Side-chain changes in a minibinder against a Streptomyces ESX-1 secretion-associated protein

The target is an ESX-1 secretion-associated protein from Streptomyces, or possibly one domain of it.

Target sequence: MSKEEACATVDAALGRLEVPLQLLADGGTPVSWVDDYRDGAKTFHKVGKEGPGTVGYFAEGLGGDLDRLVTALDGQQTAAAKAIGDVVTNRARNLKGACARD

The site consists of two helical stretches and the loop between them. Facing it is a helical minibinder of 91 residues.

Starting binder: MKVRELKRGARRAIRLLRRLIRRAKRLAALVKSPQLKREARLLVRQGRRIIRKLKRGIRNNITPRDVRLGKFAVEEFRKFIRELKRAIANQ

This is the structural model for those sequences.
């Protein structure tokens, strides 16, 4: 997977998570959105395995964070889920930065 | 992608979001769960924010990311509306 392909994939996946993550930060945990986090985690793990260098590194970390988020939501751990959502948002910034660098 | 196509996609997303917001509000009035009522209000607020962003983009500098955000928001509204319908059916 090229850097261009990896970063296009990342941009689309982060776009899909924008509404769910924003509602999570506001305290909303609709059951209907857990699959969005699962799908995102799979995508970021794929980028982690196939993507180059720093993009792959940050993507793998983000995939792990989303796995933890899904686990917290499945366990109805709302406070933990909100905290993990903040970690996801911060790591997403690093990943966007890695995509912006050549 | 041409600017005309981006504007068309954005206008379509606005129309869909307006319809879905009205539908979500109607269903939220019928659901008994206070939690689902609150979550509906939060989603409606986000939908309105996205509509404003898309309108601003059409006027100034629409991007492919803006259009994708609109499309993803439509999908999230549809998922939540199914959750509201399921909750109403089970109460």
């Amino acid at each position: 997977m090229s850097k261009e392909e990896a970063c296009a994939t990342v941009d689309a996946a982060l776009g899909r998570l924008e509404v769910p993550l924003q509602l999570l930060a506001d305290g909303g945990t609709p059951v209907s959105w857990v699959d969005d986090y699962r799908d995102g985690a799979k995508t970021f793990h794929k980028v982690g395995k196939e993507g180059p260098g720093t993009v792959g590194y940050f993507a793998e970390g983000l995939g792990g964070d989303l796995d933890r988020l899904v686990t917290a939501l499945d366990g109805q751990q709302t406070a933990a889920a909100k905290a993990i959502g903040d970690v996801v948002t911060n790591r997403a910034r690093n990943l966007k930065g890695a995509c912006a660098r050549d | 992608m041409k600017v005309r196509e981006l504007k068309r996609g954005a206008r379509r997303a606005i129309r869909l979001l307006r319809r879905l917001i009205r539908r979500a509000k109607r269903l939220a009035a019928l659901v008994k769960s206070p939690q689902l009522k609150r979550e509906a209000r939060l989603l409606v607020r986000q939908g309105r924010r996205i509509i404003r962003k898309l309108k601003r983009g059409i006027r100034n500098n629409i991007t492919p990311r803006d259009v994708r955000l609109g499309k993803f928001a439509v999908e999230e509204f549809r998922k939540f509306i199914r959750e509201l319908k399921r909750a109403i059916a089970n109460q």

On the target, the first stretch runs from Asp11 to Asp26, the loop from Gly27 to Pro30, and the second stretch from Val31 to Asp36. Nonpolar groups come from Val19, Pro20, Leu23, Pro30 and Trp33, while the charged residues are acidic apart from Arg16. The binder meets this surface with its second and third helices.

Every structure and effect here rests on a computed assessment of the interface, not on measurement. Each round mutates the best design so far, called the template.

1. Predicted affinity for the K79R/E83I variant goes down. In the template, binder Lys79 on helix 3 forms a salt bridge with target Asp36, and binder Glu83 lies against target Pro30 and Ser32, hydrogen bonding to the serine's side chain and backbone. Arginine keeps the charge, but an isoleucine side chain cannot make those hydrogen bonds. That is a plausible cost, although the variant has no reliable modeled pose and the mutations are not separated here.

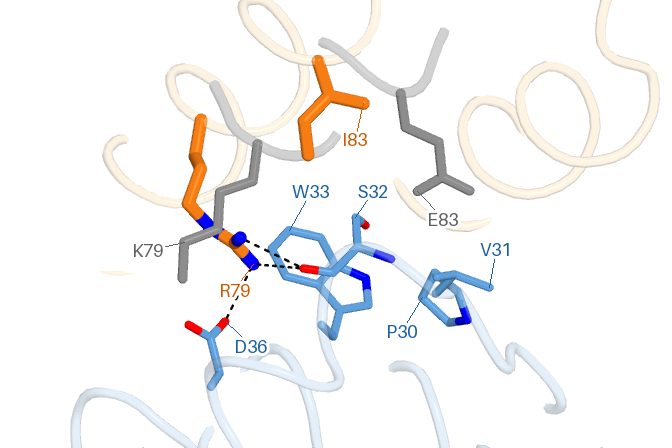
K79R/E83I beside target Pro30, Val31, Ser32, Trp33 and Asp36, with old side chains in gray, new ones in orange and target residues in blue. Only one of the repeated predictions is pictured each time, with dashes for its possible hydrogen bonds; a bond that most other predictions lack is treated as absent in the text.

2. L43V leaves the design a weaker binder in the prediction. Binder Leu43, on helix 2, rests against target Leu23 and Trp33. Valine is shorter and branches closer to the backbone, so it may leave this nonpolar patch underfilled, given the neighbors it has in the starting design. The variant's placement is too uncertain to check that.

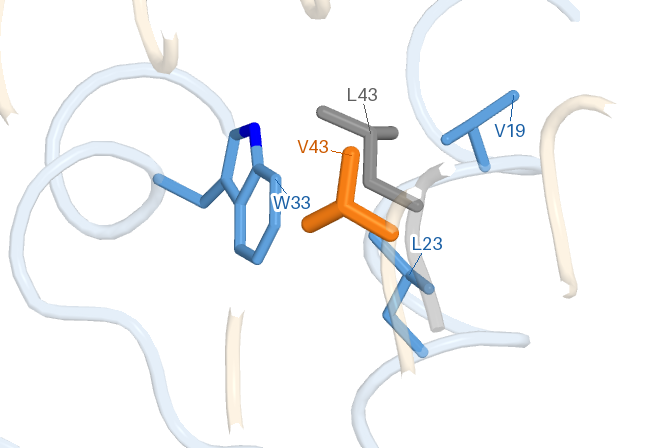
L43V with target Val19, Leu23 and Trp33.

3. With R65D/E75I, binding is expected to decrease relative to the template. Both positions are on helix 3 and start out in salt bridges, binder Arg65 with target Asp11 and binder Glu75 with target Arg16. Aspartate would face a like charge, and isoleucine has no charge to offer. Either could be responsible, and no dependable complex emerges to help decide.

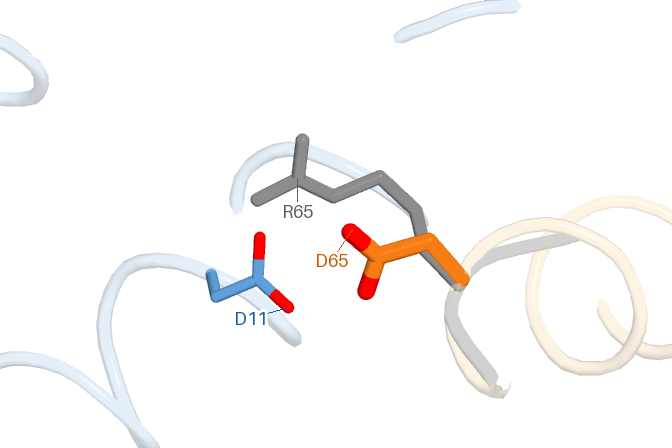
R65D near target Asp11, with the variant overlaid on the template's pose.

4. R49N/R65Y weakens predicted affinity for the target. Binder Arg49 on helix 2 pairs with target Glu18, much as binder Arg65 pairs with target Asp11. Asparagine and tyrosine can hydrogen bond but are neutral, so the variant probably loses attraction to this acidic helix. The model cannot settle where it sits, and neither mutation can be blamed alone.

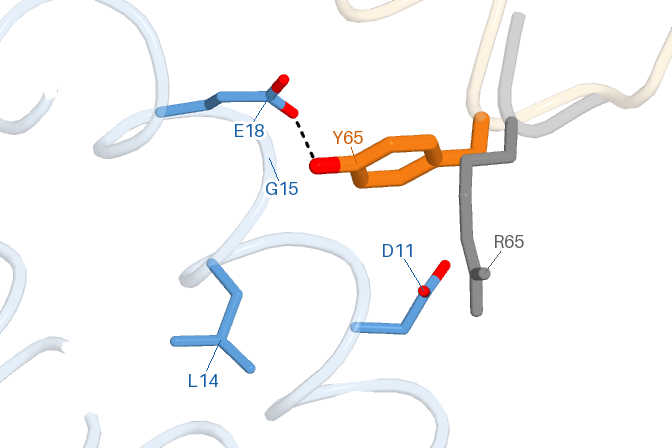
R65Y with target Asp11, Leu14, Gly15 and Glu18.

5. The modeling suggests that F72Y/K79R loosens binding compared with the template. Binder Phe72, on helix 3, lies across target Ala12, Gly15 and Arg16, where the small alanine and glycine let a ring approach the helix closely. An added hydroxyl may fit poorly there, or arginine at binder position 79 may alter the pairing with target Asp36. Without a trustworthy pose, both remain guesses.

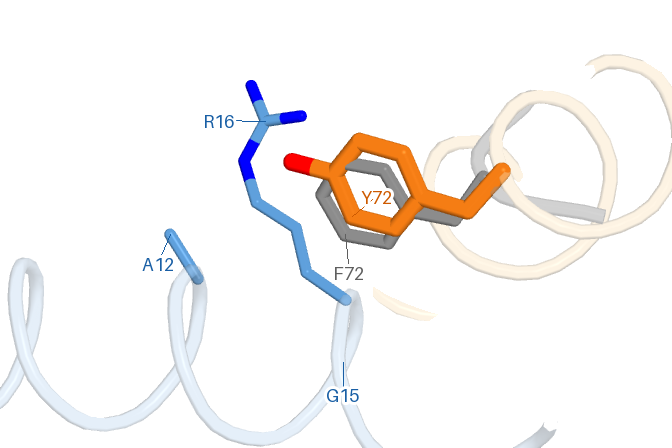
F72Y with target Ala12, Gly15 and Arg16.

6. Predicted affinity for the L43D/Q46D variant falls. On helix 2 of the template, Leu43 contacts target Leu23 and Trp33, and Gln46 contacts target Gln22. The new contacts cannot be assigned with confidence. Still, carboxylates are costly to strip of water, and these would face a nonpolar patch near target Asp26, which could explain the loss.

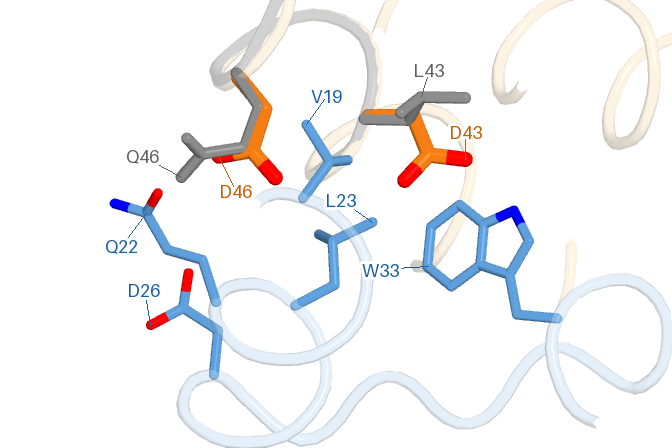
L43D/Q46D overlaid on the template's pose, with target Val19, Gln22, Leu23, Asp26 and Trp33.

7. R68E makes for a weaker binder, as computed. Binder Arg68 on helix 3 forms a salt bridge with target Asp11, and glutamate would turn that attraction into repulsion. The variant is not placed convincingly, but as a single mutation it offers fairly direct evidence against an acid here. The starting design is still the template.

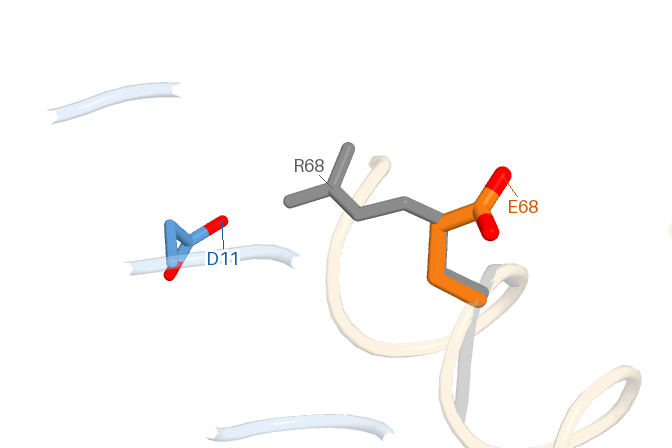
R68E near target Asp11, superimposed on the template's pose.

8. With Q46L, binding is expected to increase greatly. Binder Gln46 contacts only target Gln22, whereas leucine also reaches target Leu23. The likely benefit is that a hydrocarbon side chain replaces a polar amide beside the nonpolar patch. Elsewhere, binder Arg49 gains a salt bridge with target Asp26, and the backbone of binder Glu76 gains a hydrogen bond to target Trp33. Binder Leu42 loses target Leu23, and binder Glu75 loses its bridge to target Arg16. Q46L joins the template.

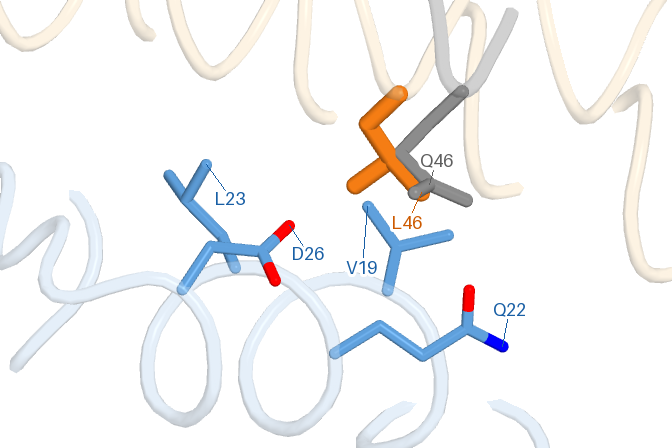
Q46L with target Val19, Gln22, Leu23 and Asp26.

9. E76H improves predicted affinity by a large margin. Binder Glu76, on helix 3, sits against target Val19, Pro20 and Trp33 and hydrogen bonds to the tryptophan, but its charge is close to that of target Asp36. Histidine keeps the packing and the bond from its own backbone to Trp33, while trading the side-chain bond to Trp33 for one to Asp36. Replacing a repulsion with a hydrogen bond probably explains the gain. E76H is carried forward.

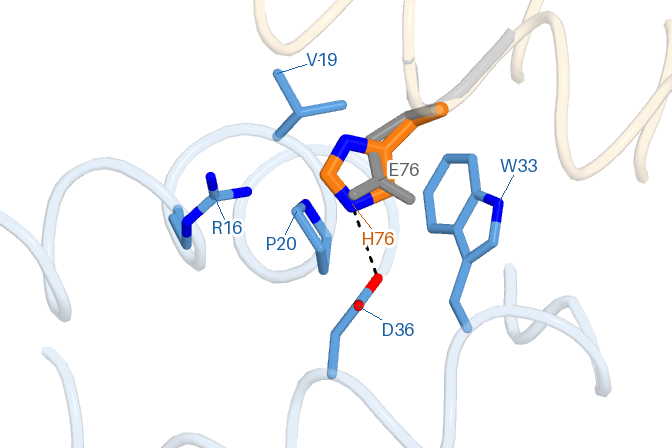
E76H with target Arg16, Val19, Pro20, Trp33 and Asp36.

10. The modeled complex suggests that H76V loosens binding sharply. Valine still touches target Val19 and Trp33, but gives up Pro20 and the hydrogen bonds to Trp33 and Asp36. Nearby, binder Leu43 loses target Trp33, binder Phe80 loses target Pro30, and binder Glu83 loses its bond to the backbone of target Ser32. Being uncharged is apparently not enough to match histidine, whose size and polar ring seem to matter too. His76 stays.

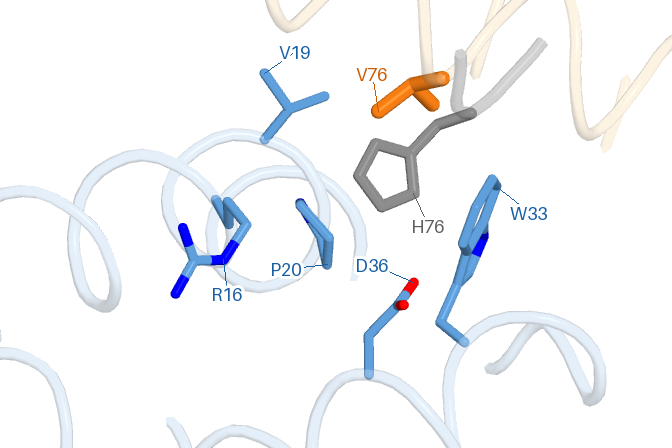
H76V with target Arg16, Val19, Pro20, Trp33 and Asp36.

11. Predicted affinity for the L43V/L69N variant goes up. Binder position 43 switches from target Trp33 to Leu23. On helix 3, Leu69 rests against target Glu18, while Asn69 only grazes target Gly15 and Glu18. Binder Leu46 now reaches target Val19, binder Lys53 pairs with target Glu18, and binder Arg65 moves from Glu18 to target Asp11, away from the like charge of target Lys96. L43V alone loses in round 2, so the difference may lie in L69N or in having Leu46 and His76 present. Neither mutation earns separate credit, and both enter the template.

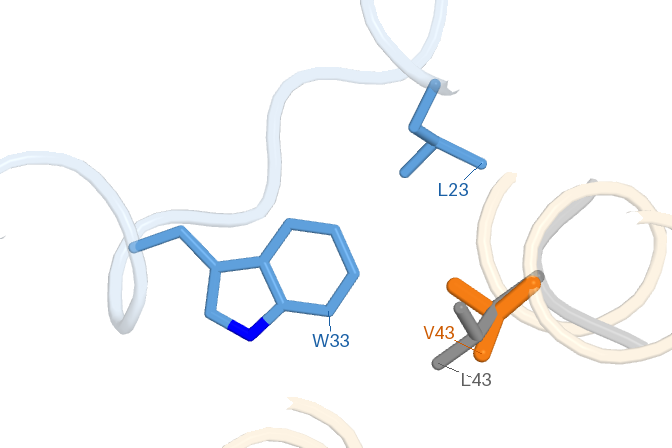
L43V with target Leu23 and Trp33.

12. I50V leaves the design about as good a binder, by prediction. Binder Ile50 on helix 2 only brushes target Val19, and valine does the same. The missing methyl group seems to contribute little to the interface, and the template keeps Ile50.

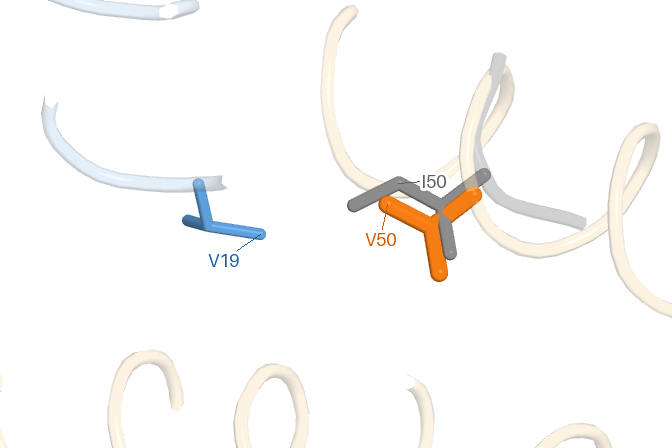
I50V near target Val19.

13. With V43Q, binding is expected to drop steeply. Binder Val43 contacts target Leu23, and glutamine reaches both Leu23 and Trp33, so its own contacts do not explain the result. However, binder Phe80 loses target Trp33 and binder Glu83 loses target Val31. A reasonable inference is that an amide among nonpolar groups gives up water without compensation and disturbs the packing of helix 3. Val43 is retained.

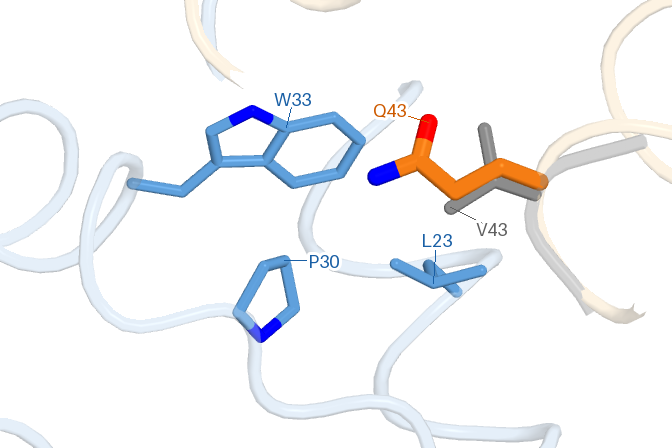
V43Q with target Leu23, Pro30 and Trp33.

14. K79R leaves predicted affinity essentially as is. Both lysine and arginine form the salt bridge with target Asp36. Lysine also leans on target Trp33, whereas arginine hydrogen bonds to the backbone of target Ser32, apparently an even trade. This points toward the partner mutations as the trouble in rounds 1 and 5, though the template there is different. Lys79 stays.

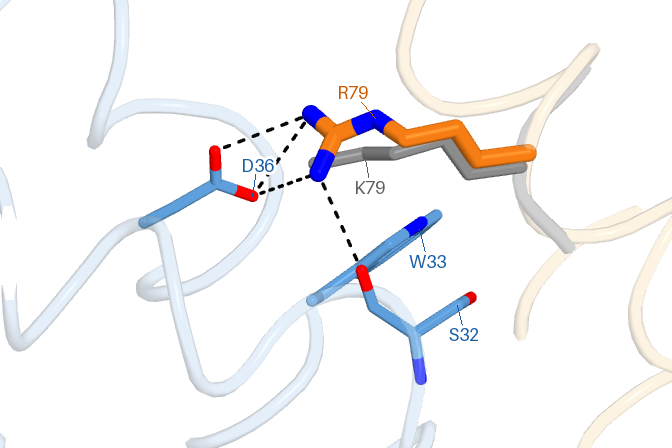
K79R with target Ser32, Trp33 and Asp36.

15. The modeled complex suggests that E39D makes no real difference to binding. Binder Glu39 on helix 2 lies against Thr29 in the target loop, hydrogen bonding to its backbone and side chain. The shorter aspartate keeps the backbone bond and rests on target Pro30 instead. Either acid seems able to hold the loop, and Glu39 remains.

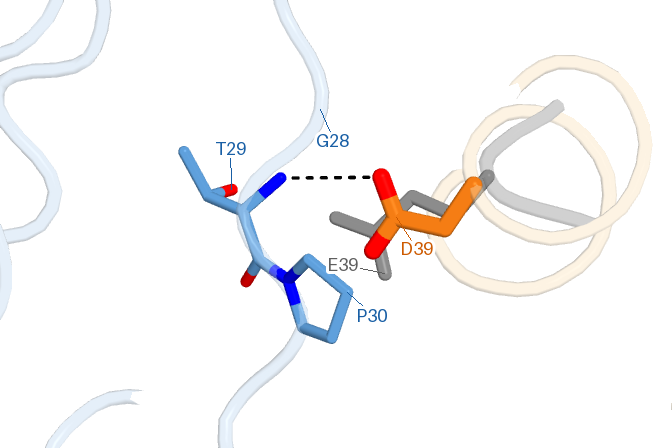
E39D with target Gly28, Thr29 and Pro30.

16. Predicted affinity for the L27E variant stays about the same. Binder position 27 is on helix 1, and neither leucine nor glutamate makes a consistent contact with the target. That probably explains why such a large chemical change has so little effect, though it says little about the binder's folding stability. The mutation is not kept.

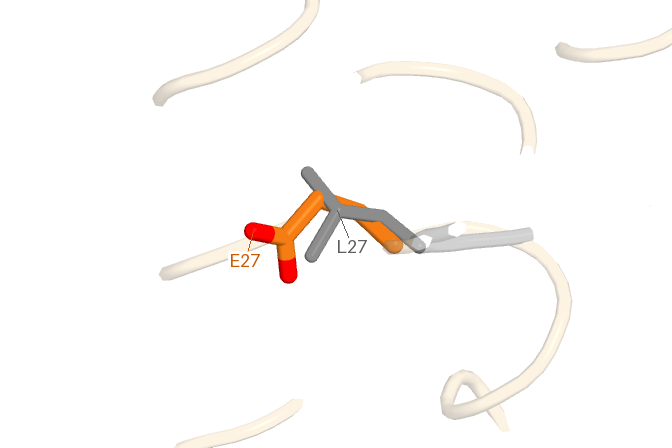
L27E on the binder, with no target residue near enough to show.

17. L42W gives a weaker binder in the model. Binder Leu42 on helix 2 contacts target Asp26, and tryptophan extends onto target Gly27 and Gly28 as well. Meanwhile, binder Glu39 loses its hydrogen bond to the side chain of target Thr29, and binder Arg49 exchanges its salt bridge with target Asp26 for a hydrogen bond to target Gln22. The bulky ring appears to cost its neighbors more than it adds, so Leu42 stays.

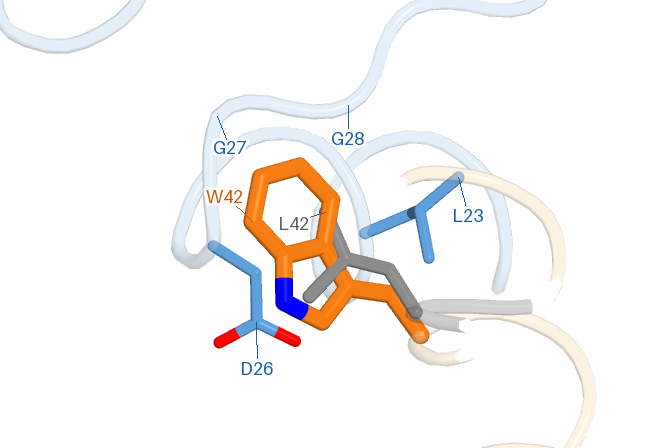
L42W with target Leu23, Asp26, Gly27 and Gly28.

18. F72D weakens predicted affinity. Binder Phe72 covers target Gly15 and Arg16, while aspartate touches only Arg16 and forms no salt bridge with it. Binder Arg68 loses its packing and backbone hydrogen bond at target Asp11. Binder His76 loses its bond to the backbone of target Arg16, though it gains packing against target Asp36, and binder Arg65 picks up target Glu18 while nearing the like charge of target Lys96. The ring probably helps seat this part of helix 3, and it is kept.

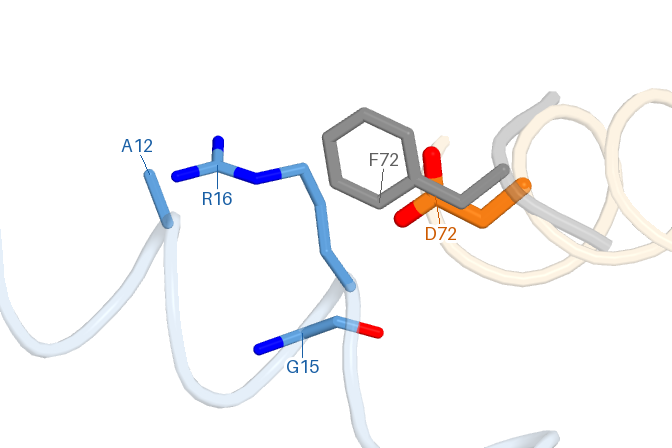
F72D with target Ala12, Gly15 and Arg16.

The best design overall is the template from round 11, L43V/Q46L/L69N/E76H. It is predicted to bind far better than the start, and its interface is modeled with confidence.

Final binder: MKVRELKRGARRAIRLLRRLIRRAKRLAALVKSPQLKREARLVVRLGRRIIRKLKRGIRNNITPRDVRNGKFAVEHFRKFIRELKRAIANQ

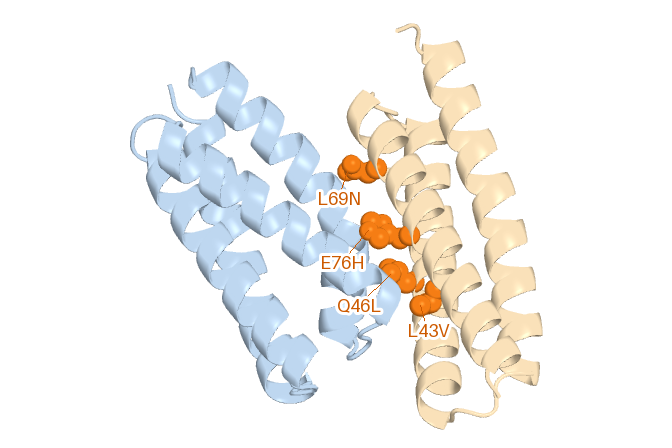
The whole final complex, with the target in pale blue, the binder in pale orange and side chains that differ from the start as orange spheres.

Against this target, the predictions favor a nonpolar center with well-matched polar groups around it. The clearest preferences are leucine at binder position 46, against target Val19, Gln22 and Leu23, and histidine at 76, which fits against target Val19, Pro20 and Trp33 while hydrogen bonding to Asp36. Binder position 43 suits an aliphatic residue whose best size depends on context. Phenylalanine is favored at 72, over target Gly15 and Arg16, and binder Phe80 covers target Pro30 and Trp33, although it is never varied.

Around that center, the favored design meets target acids with binder bases: Arg65 and Arg68 for Asp11, Lys53 for Glu18, Arg49 for Asp26, and lysine or arginine at 79 for Asp36. Either acid at binder position 39 bonds to target Thr29, and binder Glu83 bonds to target Val31 and Ser32. Support for positions 49, 53, 65 and 83 is less direct, coming from contacts or paired mutations. On the binder, the predictions argue against acids at 68, 72 or 76, a polar side chain at 43, valine at 76 and the bulk of tryptophan at 42.